Shaping a nanobody against an Alistipes DUF1573 protein

An arginine on a loop was the most distinctive residue of this site, offering a positive charge beside strands that mixed valines with charged side chains. The target was a DUF1573 domain-containing protein from Alistipes, possibly a single domain of it, and the binder was a nanobody. Every structure and binding verdict here came from computation, not experiment.

Target sequence: MAAKTTRMIRTILLIAASCLAWLGAGAQQYEGAHLKFESSFHNFGSVPRWGGDLVWEFEYTNDGSAPLVIVRAQTTCSCLKVSHSKRPLAPGETAVIRVVYEPHKNEPGTFSKVIQIYSNSVSGRELITVCGNSLDTE

Starting nanobody: QVQLVESGGGLVQAGDSLRLSCAASGRTDNIPFMGWFRQAPGKERERVASILLGSGKTDYADSVKGRFTISRDNAKRTLYLQMNTLKPEDTAVYYCAASSFDDYDYWGQGTQVTVSS

Residues were numbered sequentially along each chain, without an antibody numbering scheme. Every replacement was made in the binder, always on the best design so far, called the current lead.

Round 1 tried Y104L in CDR3, where the tyrosine only grazed target R87. Modeling suggested that the binder gained affinity, and the variant became the current lead. The leucine also just brushed R87, and the pose shifted, so the local contacts did not explain the gain.

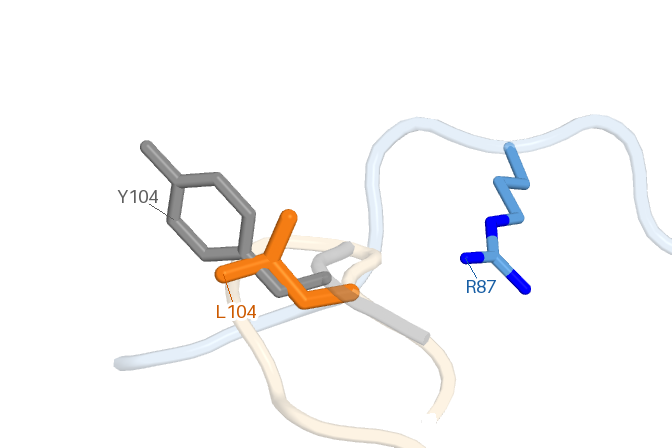
Y104L beside target R87, with the old side chain gray, the new one orange and target residues blue. In every panel, a dashed line is a polar contact in that particular model; a bond that most other predictions lack is treated as absent in the text.

Round 2 combined L52G, F101Y and D105R. In CDR2, L52 had rested on target E59 and V96. In CDR3, F101 had lain against target S83, H84, V96 and R98, and D105 had formed a salt bridge with target R87. Against the current lead, the variant lost heavily on predicted affinity, with no reliable pose. Placing a positive charge opposite R87 was one plausible cause among the three changes.

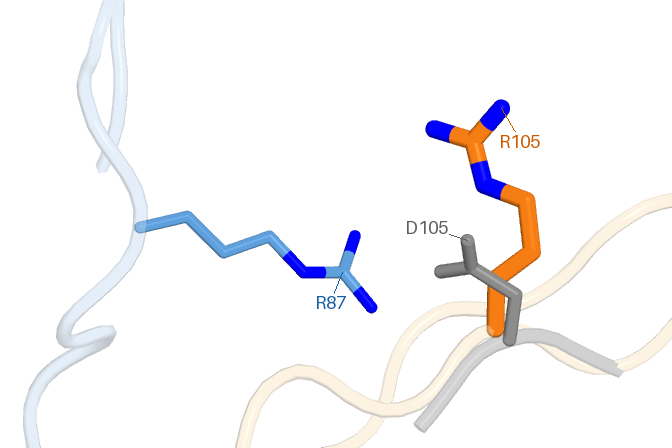
D105R near target R87, overlaid on the lead's pose.

Round 3 brought D29W, D103E and L104E. The backbone of D29, in CDR1, had hydrogen-bonded to target R98, and L104 had skimmed R87. D103 had hydrogen-bonded to target S85 and the K86 backbone, and held R87 by a salt bridge and its own backbone. In silico, affinity fell sharply and no trustworthy complex emerged. Glutamate kept the charge at 103, but its extra length may have disturbed that network.

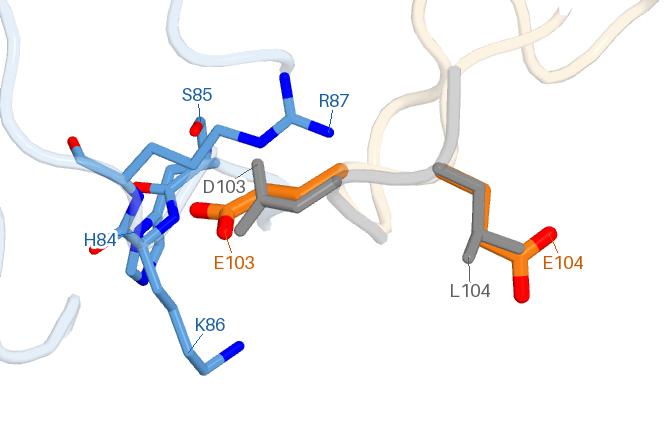
D103E and L104E with target H84, S85, K86 and R87, overlaid on the lead's pose.

Round 4 tested G54P, S55T and L104I. In CDR2, G54 had scarcely reached target E57 and S55 had hydrogen-bonded to target E59, while L104 lay at the edge of R87. When these entered the current lead, predicted binding was greatly weakened and the pose became uncertain. Proline restricts the backbone and may have bent CDR2 unfavorably, though it was not tested alone.

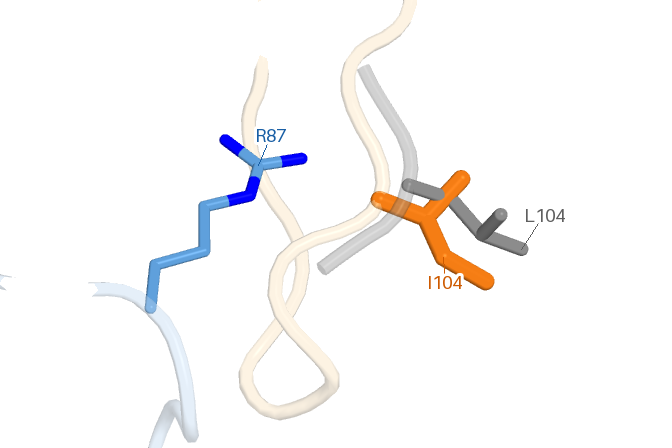
L104I near target R87, overlaid on the lead's pose.

Round 5 paired I31W with D103S. I31, in CDR1, had lightly touched target R98, and D103 had gripped the target loop from S85 to R87. The computed change in binding was a large decrease, without a dependable pose. Serine could not supply the salt bridge, and tryptophan may have crowded CDR1.

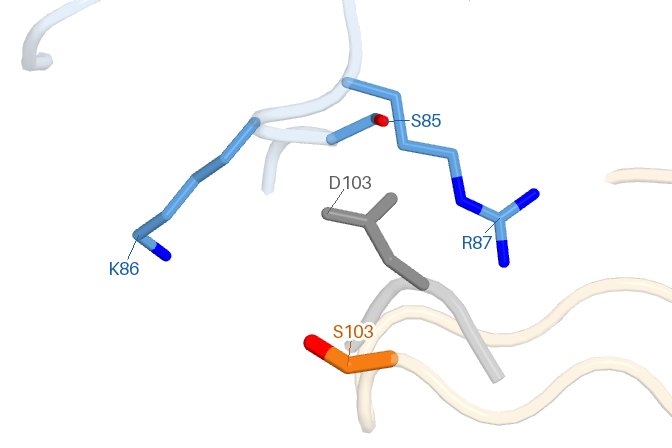
D103S with target S85, K86 and R87, overlaid on the lead's pose.

Round 6 made L52R, G54F and K57R, all in CDR2. L52 had sat on target E59 and V96, G54 had grazed target E57, and K57 had formed a salt bridge with E59. Modeling suggested a gain in affinity, and all three were carried forward. R52 formed a salt bridge with E59 and a hydrogen bond to target T94, F54 lay across target V55, W56 and E57, and R57 bridged to both E38 and E59. The pose moved, and binder P32 left V96. The arginines probably suited the acidic patch while the ring covered neighboring strand surface, but this round could not divide the credit.

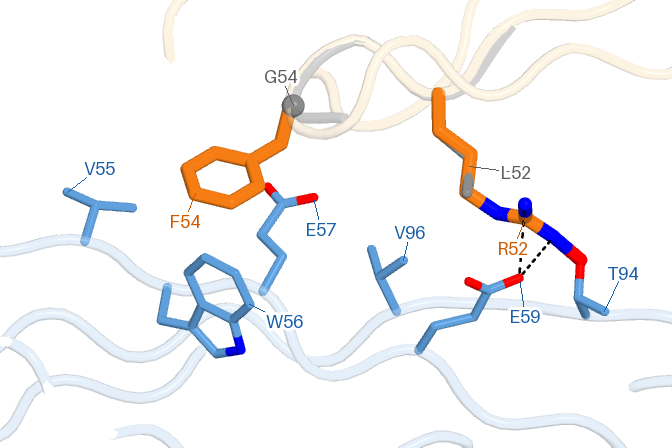
L52R and G54F with target V55, W56, E57, E59, T94 and V96, the old binder overlaid on the new pose.

Round 7 tried R52Y and S99G. R52 had engaged target E59 and T94, and S99, in CDR3, had made marginal contact with target R87. Against the current lead, this variant lost by a wide margin in predicted affinity and had no convincing pose. Tyrosine gave up the charge facing E59, and glycine may have loosened CDR3.

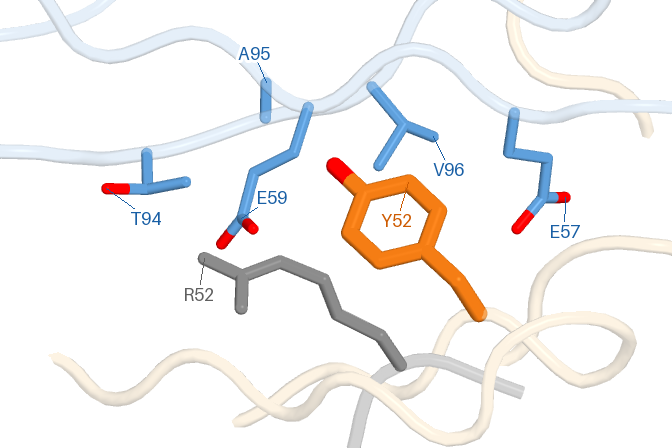
R52Y with target E57, E59, T94, A95 and V96.

Round 8 combined F33E, R52G and F54Y. F33, in CDR1, had leaned on target A95 and V96, R52 had bonded to E59 and T94, and F54 had covered V55 through E57. In silico, affinity dropped steeply and the binder could not be placed reliably. Removing a positive charge while adding a negative one may have been a poor match for the target's glutamates.

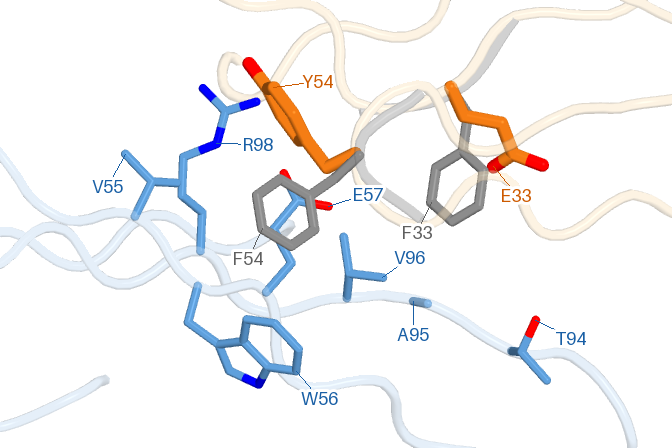
F54Y and F33E with target V55, W56, E57, T94, A95, V96 and R98, overlaid on the lead's pose.

Round 9 added a hydroxyl to each of two rings, through F33Y and F54Y. F33 had contacted target A95 and V96, and F54 the stretch from V55 to E57. With these in the current lead, predicted binding was weakened. Y33 traded its packing for a hydrogen bond to the V96 backbone, while Y54 kept its packing and bonded to the V55 backbone. The new bonds may not have repaid the cost of pulling polar groups out of water.

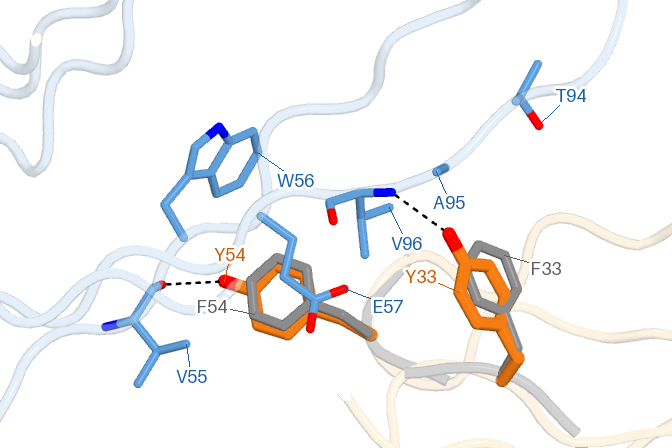
F54Y and F33Y with target V55, W56, E57, T94, A95 and V96.

Round 10 introduced N30R, F101V and D103G. N30, in CDR1, had brushed target S83 and R98, F101 had filled the space by S83, H84, V96 and R98, and D103 had held the R87 loop. The predicted effect on binding was a large decrease, with no credible pose. Shrinking two well-connected CDR3 side chains together probably left too little to hold that loop in place.

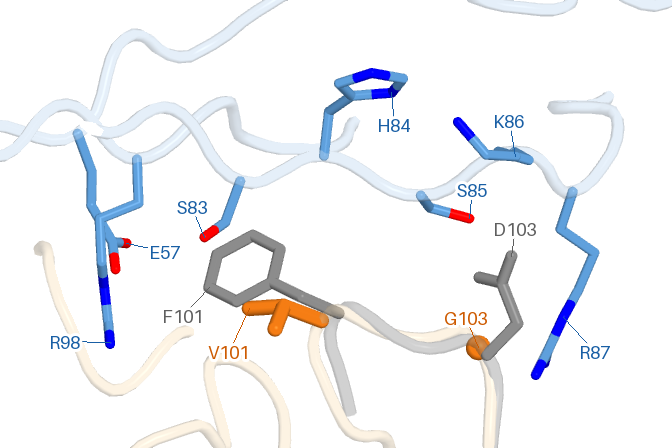
D103G and F101V with target residues including S83 through R87 and R98, overlaid on the lead's pose.

Round 11 tested the conservative replacements R57K, F101L and D103E. Binder R57 had paired with target E38 and E59, F101 had occupied its patch beside H84, and D103 had bonded along S85 to R87. Modeling suggested a severe loss of affinity and gave no settled pose. Charge and hydrophobic character were preserved, so side-chain shape seemed to matter at one or more of these positions.

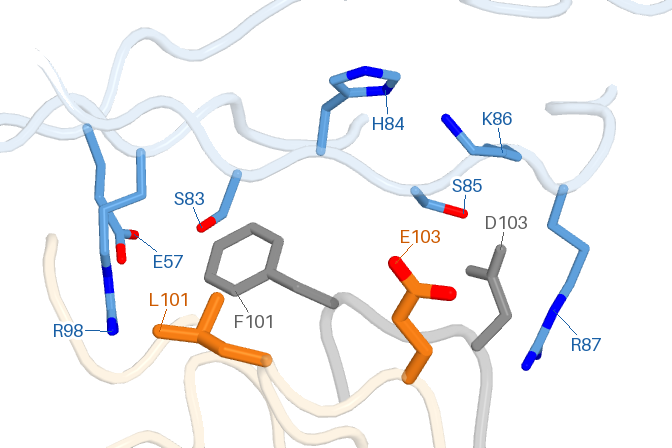
D103E and F101L with target residues including S83 through R87 and R98, overlaid on the lead's pose.

Round 12 paired D29N with F101V. D29 had reached target R98 through its backbone, and F101 had pressed against S83, H84, V96 and R98. The variant fell far behind the current lead in computed affinity, and its pose was doubtful. Asparagine could in principle keep a backbone bond, which made the missing ring the likelier cause, although a negative charge near R98 was also lost.

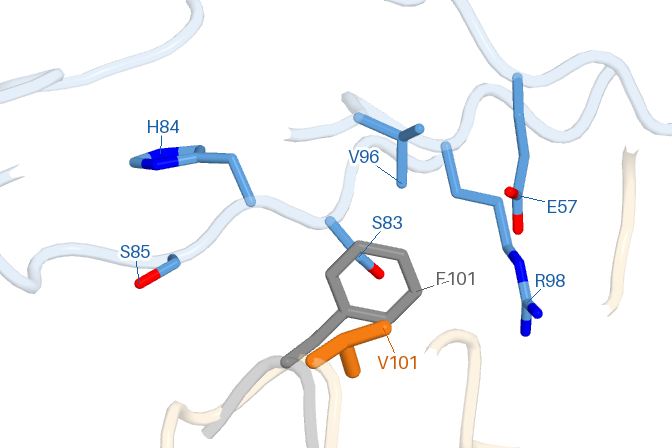
F101V with target E57, S83, H84, S85, V96 and R98, overlaid on the lead's pose.

Round 13 made the single replacement F54G, removing the ring that lay on target V55, W56 and E57. In silico, affinity was much lower. Glycine hardly reached E57, the pose shifted, and binder R52 lost its hydrogen bond to T94. This isolated F54 as a major contributor in this design, probably both covering surface and steadying the rest of CDR2.

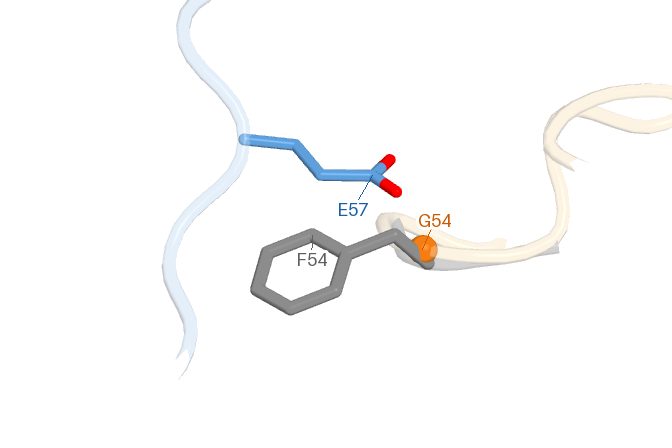
F54G beside target E57, the old binder overlaid on the new pose.

Round 14 tried F33Q and L53T. F33 had rested on target A95 and V96, whereas L53, in CDR2, had no consistent target contact. When the pair entered the current lead, predicted binding improved, and both were kept. Q33 made no lasting contact and T53 only grazed target R98, but the pose shifted and binder R52 now lay against A95 and V96. The benefit may have been indirect, with the smaller residues letting R52 settle onto the strand.

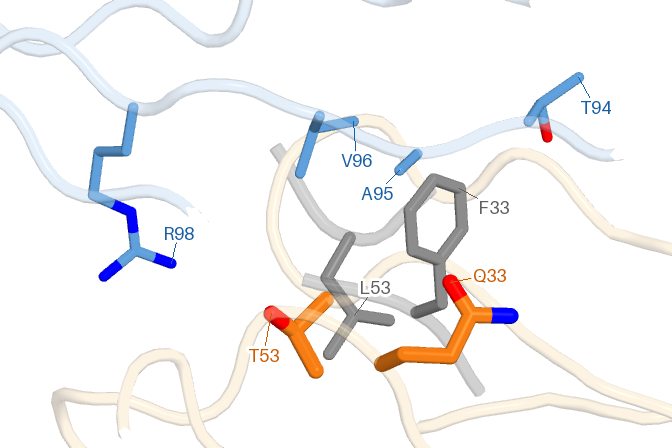
F33Q and L53T with target T94, A95, V96 and R98.

Round 15 tested F101L alone, at the ring touching target S83, H84, V96 and R98. The computed change in binding was a large decrease. Leucine kept S83, H84 and R98 but lost V96, and a new contact between binder P32 and V96 did not compensate. A branched side chain apparently could not fill the patch as a flat ring did.

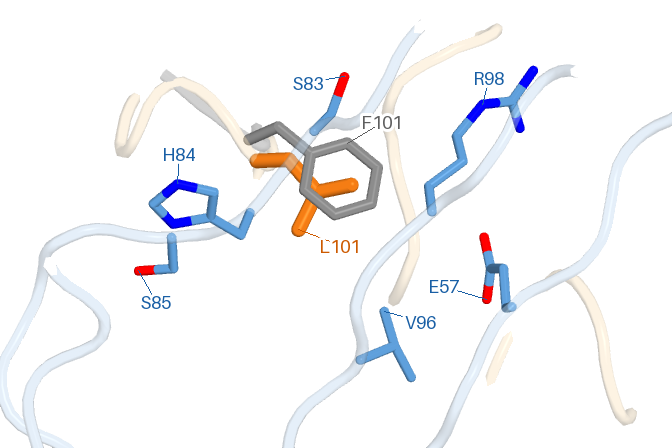
F101L with target E57, S83, H84, S85, V96 and R98.

Round 16 combined S99Y and F101A. S99 had just reached target R87, and F101 had spanned the patch from S83 to R98. Modeling suggested that the binder lost much of its affinity, leaving no reliable pose. Alanine probably vacated the patch, and tyrosine may have added crowding.

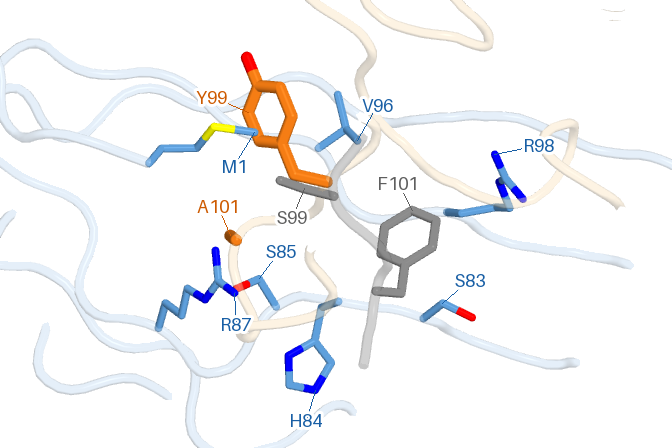
F101A and S99Y with target residues including S83, H84, R87, V96 and R98, overlaid on the lead's pose.

Round 17 made F101T, again replacing the ring that met target S83, H84, V96 and R98. Against the current lead, the variant lost heavily on predicted affinity. Threonine retained only S83, consistent with a need for a large, flat side chain there.

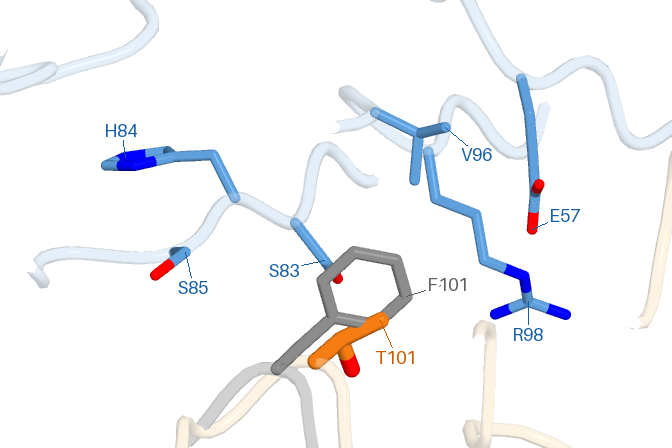
F101T with target E57, S83, H84, S85, V96 and R98.

The best design overall was therefore that of round 14, carrying F33Q, L52R, L53T, G54F, K57R and Y104L. It was predicted to bind far better than the starting nanobody, with a confidently modeled interface.

Final nanobody: QVQLVESGGGLVQAGDSLRLSCAASGRTDNIPQMGWFRQAPGKERERVASIRTFSGRTDYADSVKGRFTISRDNAKRTLYLQMNTLKPEDTAVYYCAASSFDDLDYWGQGTQVTVSS

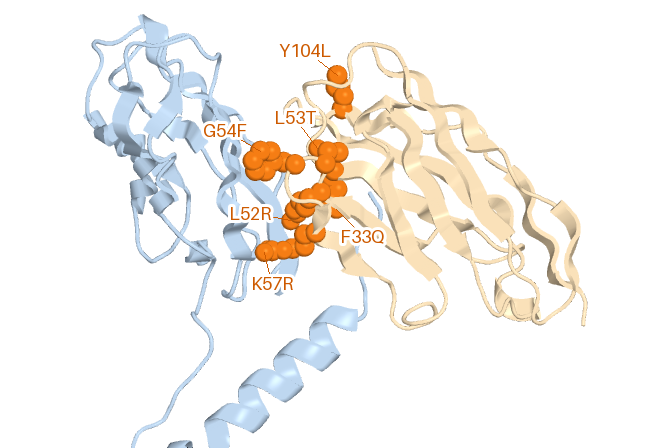
The final complex, with the target pale blue, the binder pale orange and side chains that differ from the start as orange spheres.

Taken together, the predictions favored two phenylalanines flanked by complementary charges. Binder F101 covered target S83, H84, V96 and R98, and F54 covered target V55, W56 and E57. These had the firmest support, since single replacements at each were predicted to be very costly. Arginines at binder 52 and 57 suited the acidic patch of target E59 and E38, while aspartates at 103 and 105 suited target R87, with D103 also bonding along its loop. Evidence for those charges came only from contacts and combined replacements. The backbone of binder D29 added a hydrogen bond to target R98.

The predictions argued against shrinking either ring and, less firmly, against altering D103 or removing the matched charges. Adding hydroxyls at 33 and 54 together was also disfavored, despite the new hydrogen bonds. At binder positions 33, 53 and 104, the favored designs carried smaller side chains that made little or no contact with the target.